The target is the minor capsid protein of Laroyevirus, possibly a single domain of it.

Target sequence: MEAEFLDLMTQSVTVKPKTGFNGYGMAVRGVDAAYPCHVSIKAGEAPARAGGVVTTTGTAWLAGHFPELDTADAAEVPGLGLTAIVAVQHVYDEAGPHHTVLYFGAA

Starting binder: SAQDTARDPVEFQKLLTDKAIEIFKKEAPEALKKDLKEYIKKAYKLIDEAAKKIDAGDLSPEQLFEVANQLHVDASKLTRKMRKKIAEEIANQ

Here is the predicted structure of the unmutated complex.
């Protein structure tokens, strides 16, 4: 990871995995994880996976590529508190996967 | 709007570029001062061109984010090329 990118990663978000169900119909909760990031708090919109747009309240650029992160998860975000992850973008370059961007908004 | 949200990755790329310039100014040998000036000019031109495409308002939301993603790709290539020049010049001293 480039030094100029890491120099911007001065914050952290805690991702709270969605409670799912096991093969017996019982709720399963994943372990919370902290991710070094750069956070921008700004109202906006992001492309939705199903098409159209989703309203956003902030963005986090993560210090790495995390393909497991999904819109089903929630996050504790500096300056926003507990929020939904409403869109996820995985940014690639000529060397392959580079970093993950999270878009936050109301659930 | 999607246009407003697409400006966030452009502003983020500007922050990245500013950090890269700060690092390269410290690391680049004197022989590369002209190359560094050209890098700075090209990097900001990429950012300005992406911002203009986003601000033109004739793209779909998906196309706006593709402009921002292409900016990252193009800027990363430029930055890697400059970093390689610095490393090669240092090795040849």
């Amino acid at each position: 990871m480039e030094a100029e990118f890491l120099d911007l990663m001065t914050q952290s978000v805690t991702v709270k995995p969605k409670t799912g169900f096991n093969g017996y119909g019982m709720a399963v909760r994943g372990v919370d994880a902290a991710y070094p990031c750069h956070v921008s708090i700004k109202a906006g919109e992001a492309p939705a996976r199903a098409g159209g747009v989703v309203t956003t309240t902030g963005t986090a650029w993560l210090a790495g590529h995390f393909p497991e992160l999904d819109t089903a998860d929630a996050a504790e975000v500096p300056g926003l508190g507990l929020t939904a992850i409403v869109a996820v973008q995985h940014v690639y370059d000529e060397a392959g996967p580079h970093h993950t961007v999270l878009y936050f908004g109301a659930a | 709007s999607a246009q407003d949200t697409a400006r966030d990755p452009v502003e983020f790329q500007k922050l990245l570029t500013d950090k890269a310039i700060e690092i390269f100014k410290k690391e680049a040998p004197e022989a590369l001062k002209k190359d560094l000036k050209e890098y700075i000019k090209k990097a900001y031109k990429l950012i300005d061109e992406a911002a203009k495409k986003i601000d033109a308002g004739d793209l779909s939301p998906e196309q706006l984010f593709e402009v921002a993603n292409q900016l990252h790709v193009d800027a990363s290539k430029l930055t890697r090329k400059m970093r390689k020049k610095i490393a090669e010049e240092i090795a040849n001293q």

All structures and binding outcomes here are computed, and none rests on an experiment.

## Trial 1: S1Y, D8F, R80E

Problem: In which direction do the binder mutations S1Y, D8F and R80E move predicted binding?

Solution: Sharply downward, with no reliable bound structure. S1 only grazes the target, but D8 in helix 1 forms a salt bridge with target K42, and R80 in helix 3 with target E2, D93 and E94. Removing these bridges and placing an acid among acids probably does the damage. The starting design remains the baseline.

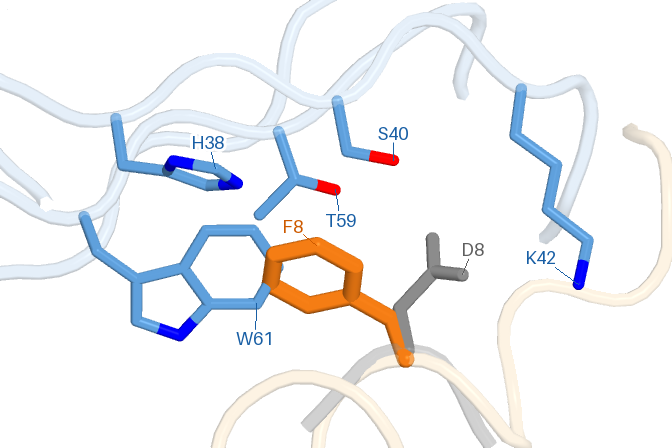
D8F overlaid on the baseline pose, old side chain gray and new orange, with target residues including K42 and W61 in blue. The close-ups each come from a single predicted structure, whose polar contacts are dashed; the description keeps to bonds found in a majority of the models.

## Trial 2: T5I

Problem: Is the binder improved by T5I?

Solution: It appears not; predicted binding is far worse, and the placement becomes uncertain. T5, in helix 1, rests against target G44 and E45 and hydrogen-bonds to the latter's backbone. Isoleucine is bulkier and lacks the hydroxyl, which may suit this polar stretch poorly.

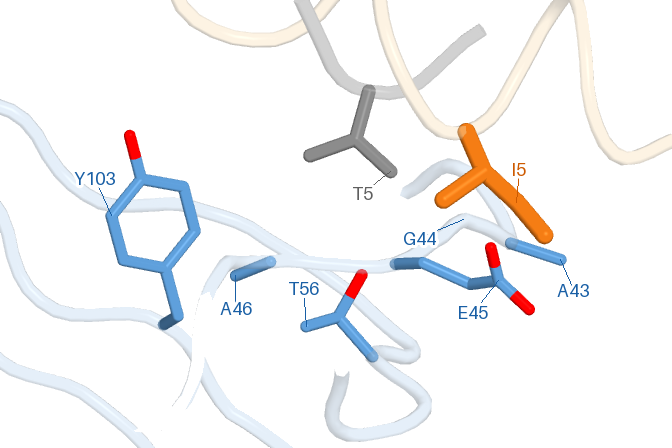
T5I overlaid on the baseline pose, near target G44, E45 and Y103.

## Trial 3: F12L, L15T

Problem: How do F12L and L15T affect the favourability of binding?

Solution: It is predicted to fall steeply, leaving no trustworthy complex. In helix 1, F12 nestles among target F5, L8, M9, H38 and W61, while L15 meets target L8. Both replacements are smaller and probably leave this largely hydrophobic patch underfilled.

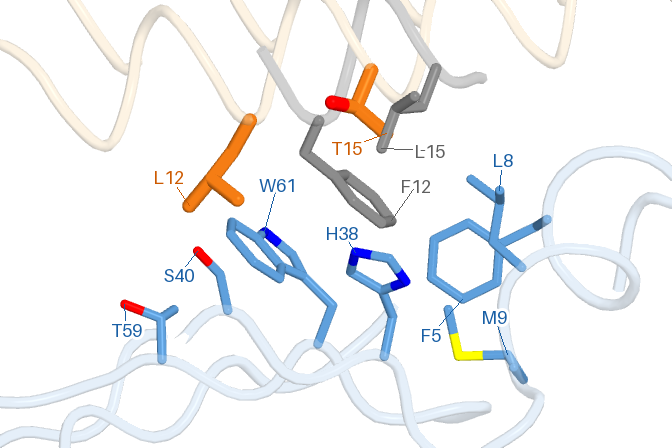
F12L and L15T overlaid on the baseline pose, near target F5, L8 and W61.

## Trial 4: I23V, R80L, R83K

Problem: Would I23V, R80L and R83K leave this design worse at binding the target, or better?

Solution: Far worse in the prediction, with no dependable binding position. Valine shortens I23, which meets target A3 and E4 from helix 1. In helix 3, lysine keeps the charge that pairs R83 with target E4, but leucine cannot make R80's salt bridges. That loss is a plausible cause, though it is not tested alone.

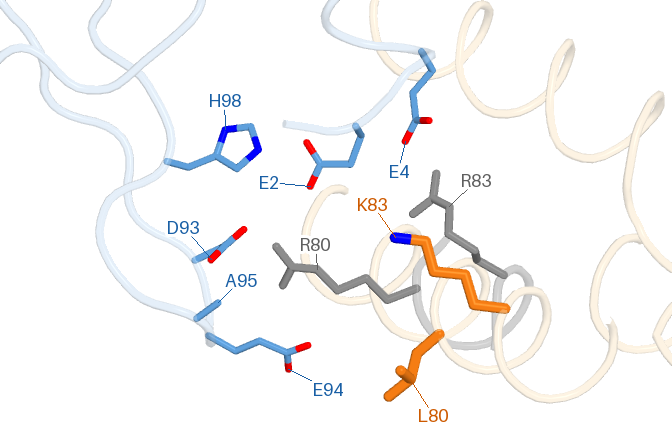
R80L and R83K overlaid on the baseline pose, near target E2, E4, D93 and E94.

## Trial 5: H72F

Problem: Does H72F help or hurt?

Solution: It helps predicted binding. H72, in helix 3, leans on target V91; phenylalanine keeps that contact and reaches target H98 and H99. A larger, less polar ring seems to fill this surface better. H72F joins the baseline.

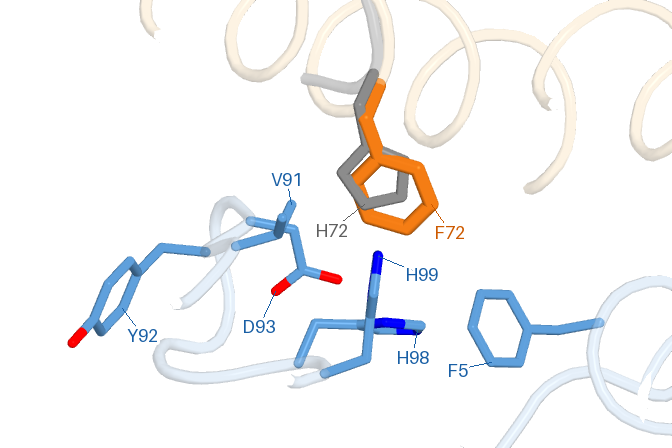
H72F with target V91, H98 and H99.

## Trial 6: L16H, F72Y, V73I

Problem: Which way does binding move with L16H, F72Y and V73I?

Solution: Downward, as modelled. In helix 1, H16 retains target E4 and F5 but loses target L8. In helix 3, Y72 adds a hydrogen bond to target H98, and I73 stays marginal. Lost hydrophobic packing may outweigh the new bond.

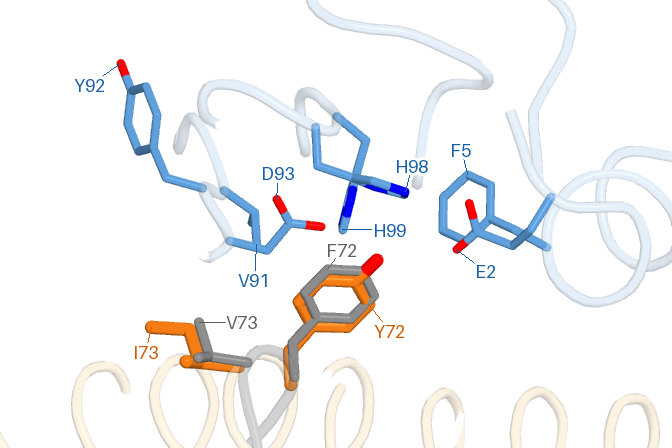
F72Y and V73I with target V91, Y92 and H98.

## Trial 7: T5H, I23R

Problem: Do T5H and I23R improve the binder?

Solution: The prediction suggests so. H5 lies against target A43 and G44 instead of G44 and E45. R23 preserves the packing against target A3 and E4 and adds a salt bridge to target D7, as its long stem and charged tip allow. Neither mutation is isolated, and both enter the baseline.

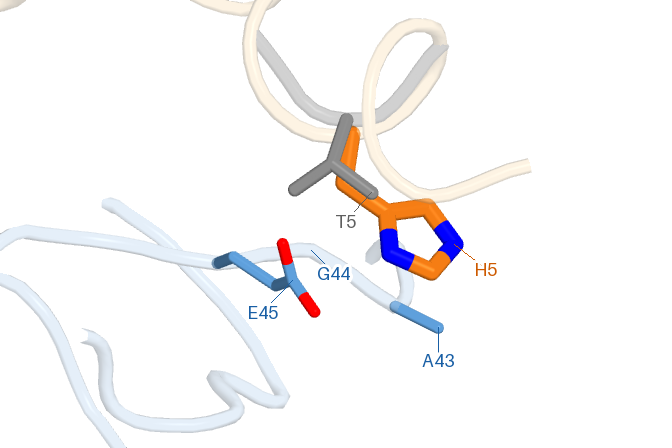
T5H with target A43, G44 and E45.

## Trial 8: E11L, A20G

Problem: What happens to the favourability of binding with E11L and A20G?

Solution: It drops sharply in the model, and the binder shifts. In helix 1, E11 brushes target K42 and A20 sits against target E4; neither replacement holds a contact. Binder L15, K19 and R23 also lose packing against target L8, D7 and A3, respectively. Glycine, a poor helix former, may loosen this segment.

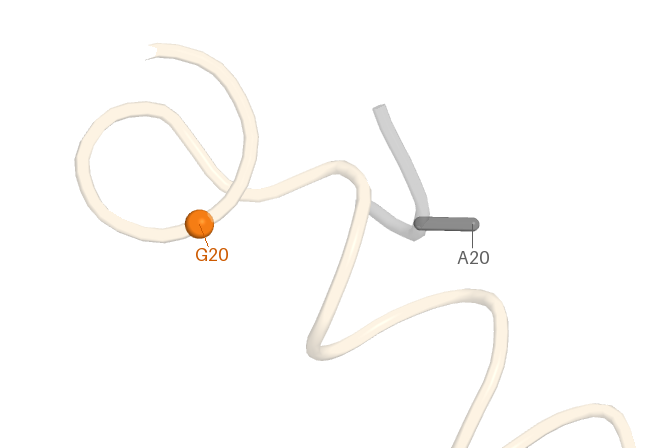
A20G, with the old binder overlaid on the new pose and no target residue close enough to draw.

## Trial 9: A51S

Problem: With A51S, would the binder be a worse partner for the target or a better one?

Solution: Neither; predicted binding is about the same. Position 51 lies in helix 2, where neither alanine nor serine consistently touches the target. The baseline keeps alanine.

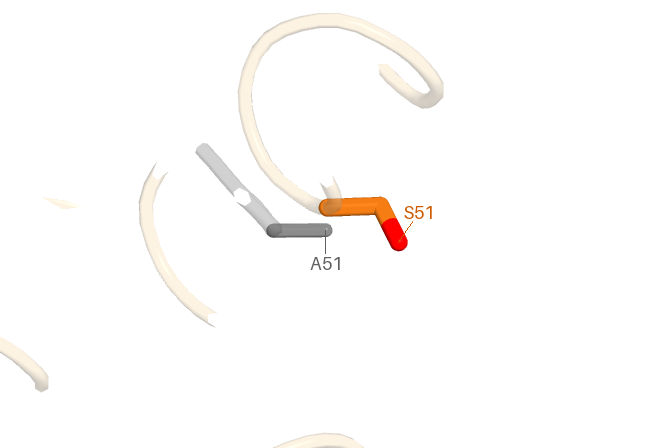
A51S, with no target residue close enough to draw.

## Trial 10: F12I, P61D

Problem: Do F12I and P61D help or hurt?

Solution: They hurt predicted binding. I12 loses target F5 and M9, and D61, in helix 3, keeps target P47 but loses V53. Thinner hydrophobic packing seems to cost more than is gained from a salt bridge between binder D8 and target K42.

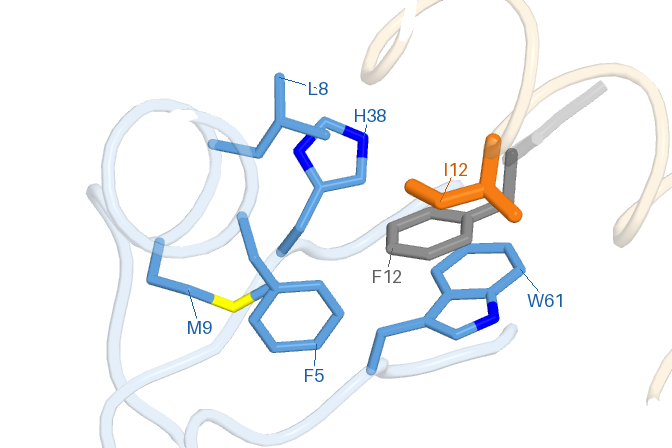
F12I with target F5, L8, M9, H38 and W61.

## Trial 11: K19R

Problem: In which direction, if any, does K19R move binding?

Solution: No clear change is predicted. Both side chains reach from helix 1 to target E4, D7 and L8, and arginine adds a salt bridge to D7. Binder R23 already pairs with that acid, so another bridge may add little. The baseline keeps lysine.

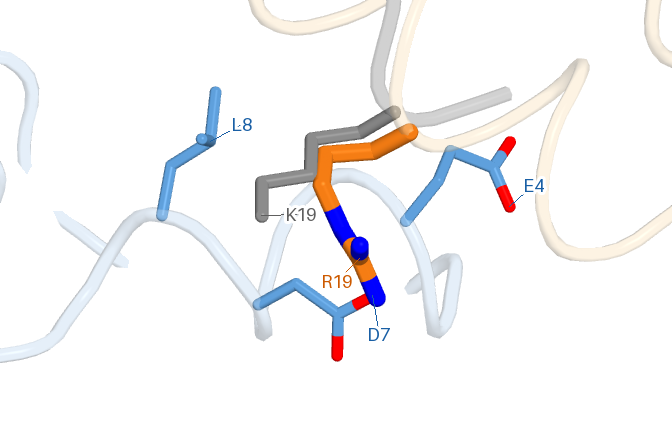
K19R with target E4, D7 and L8.

## Trial 12: F12L, P61Y, R83Y

Problem: Is the binder improved by F12L, P61Y and R83Y?

Solution: It appears not; modelled binding worsens greatly. L12 retains only target W61, Y61 loses target V53, and Y83 trades the salt bridge with target E4 for a hydrogen bond. Each may contribute, although the retreat from the hydrophobic patch again points to F12.

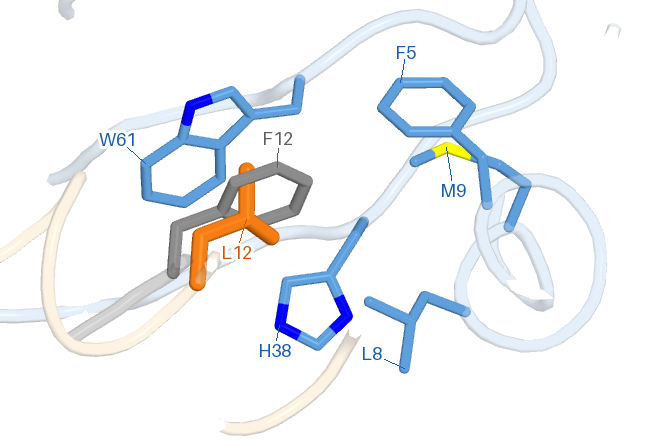
F12L with target F5, L8, M9, H38 and W61.

## Trial 13: A2L, F65M, R83E

Problem: How is the favourability of binding affected by A2L, F65M and R83E?

Solution: It is computed to go down. L2, in helix 1, gains target E45, and M65, in helix 3, keeps target P47, Q89 and Y103. E83, however, loses the bridge to target E4, and binder R80 loses its bridge to target D93. Reversing a charge beside these acids is a likely cause.

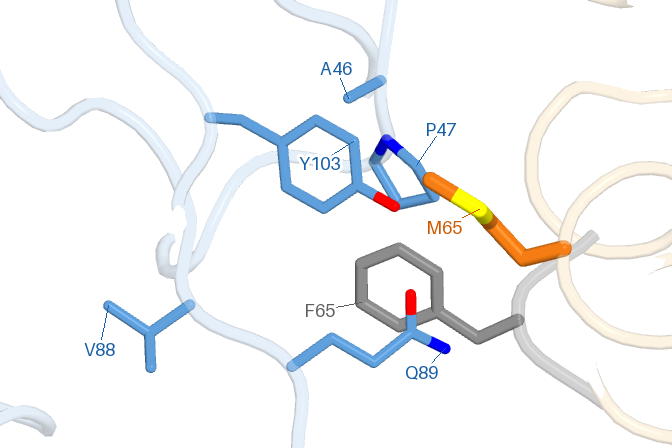
F65M with target P47, Q89 and Y103.

## Trial 14: F12M, F72L

Problem: Would the binder fare better or worse with F12M and F72L?

Solution: Much worse, by prediction. M12 loses target F5 and M9, while L72 loses target F5 and H99. Both replacements are hydrophobic, which suggests that these sites also need the breadth of an aromatic ring.

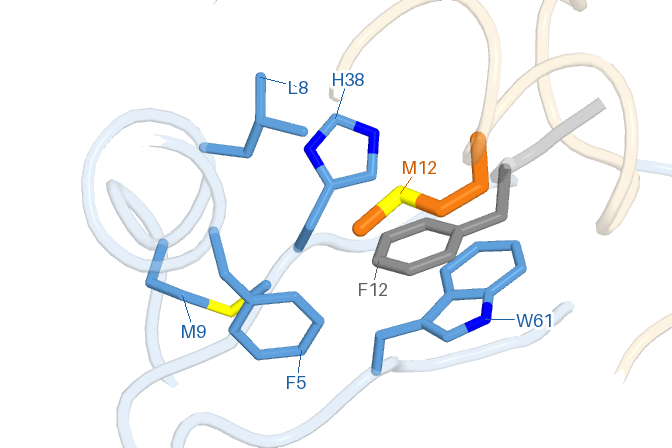
F12M with target F5, L8, M9, H38 and W61.

## Trial 15: A20N, F65Y, A68S

Problem: Do A20N, F65Y and A68S help or hurt?

Solution: They hurt computed binding. N20 and Y65 keep their predecessors' partners, and S68, in helix 3, just brushes target Q89. Binder R23 loses target A3 and moves its bridge from target D7 to E4, but the contacts do not clearly explain the decline.

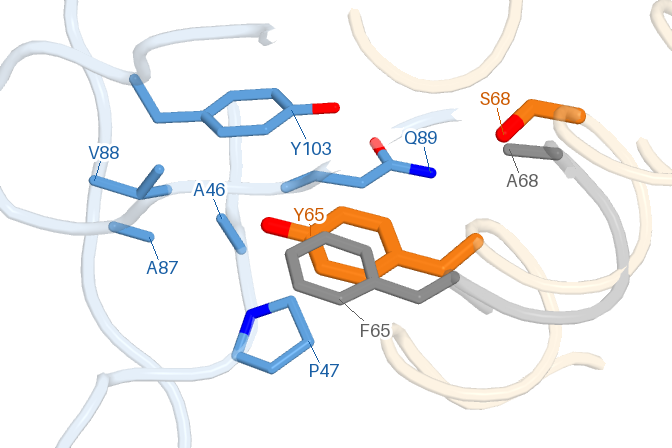
F65Y and A68S with target P47, Q89 and Y103.

## Trial 16: F65P, F72Q

Problem: Which way do F65P and F72Q move binding?

Solution: Steeply downward in the prediction. P65 loses target Y103, and Q72 loses target F5 and H99 while hydrogen-bonding to H98. New polar contacts apparently cannot replace the aromatic packing, and proline may also distort helix 3.

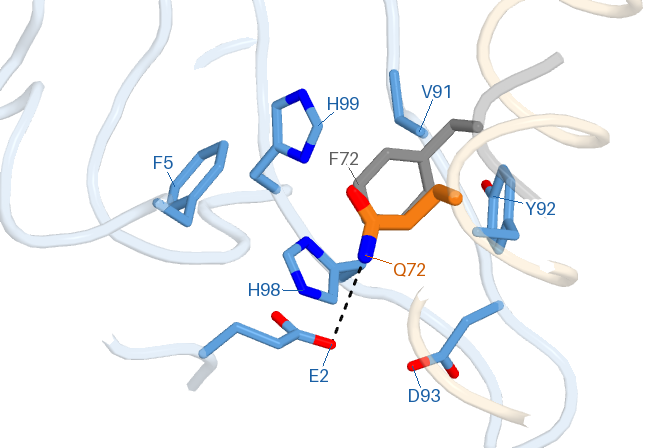
F72Q with target F5, V91, H98 and H99.

## Trial 17: H5T, P9H, A75V

Problem: Is the binder improved by H5T, P9H and A75V?

Solution: It appears so; predicted binding improves. In helix 1, P9 only skims target W61, whereas H9 packs against target W61 and V101 and hydrogen-bonds to Y103. The restored T5 bonds to the backbone of target E45, a residue that also gains hydrogen bonds from the backbone of binder S1 and A2. V75, in helix 3, makes no lasting contact. The gain plausibly comes from helix 1, though no mutation is isolated. All three are carried forward.

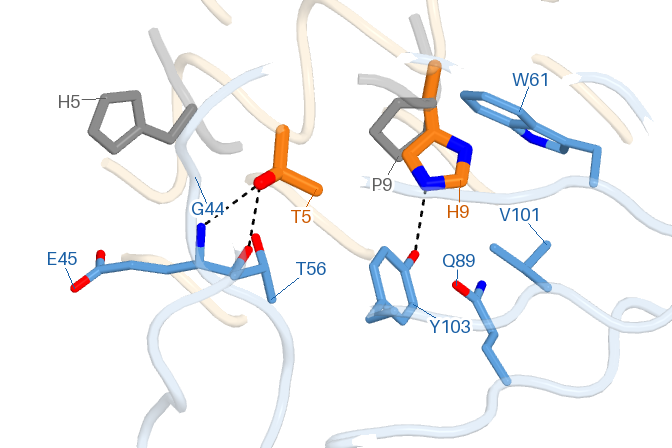
H5T and P9H with target E45, W61, V101 and Y103.

## What the target wants

The best design carries P9H, I23R, H72F and A75V, and is predicted to bind far better than the start.

Final binder: SAQDTARDHVEFQKLLTDKAIERFKKEAPEALKKDLKEYIKKAYKLIDEAAKKIDAGDLSPEQLFEVANQLFVDVSKLTRKMRKKIAEEIANQ

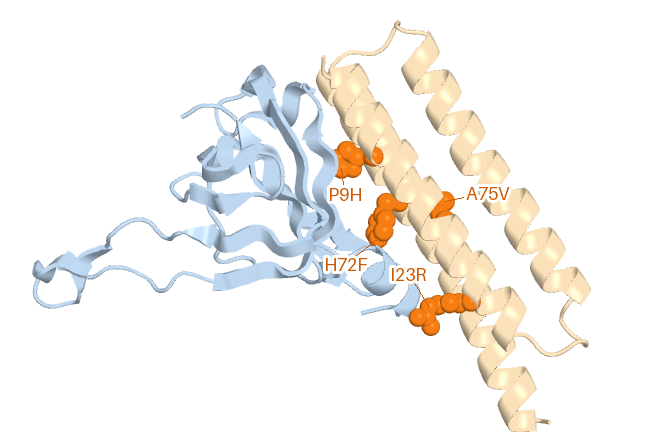
The final complex, target pale blue and binder pale orange, with side chains that differ from the start as orange spheres.

The predictions favor phenylalanine at binder position 12, covering target F5, L8, M9, H38 and W61, and at 72, against target V91, H98 and H99. Binder L15, L16, A20, P61 and F65 supply further nonpolar packing. Of all these positions, only 72 is tested alone.

They also favor positive side chains facing the target's acids: R23 for target D7, R80 for target E2, D93 and E94, and R83 for target E4. Early in helix 1 they prefer polar residues, with T5 at target E45, D8 at target K42 and H9 at target Y103.

The changes to avoid, on these predictions, are isoleucine at position 5, removal of the rings at 12, 65 or 72, loss of positive charge at 80 or 83, and glycine at 20 or proline at 65 within the contacting helices.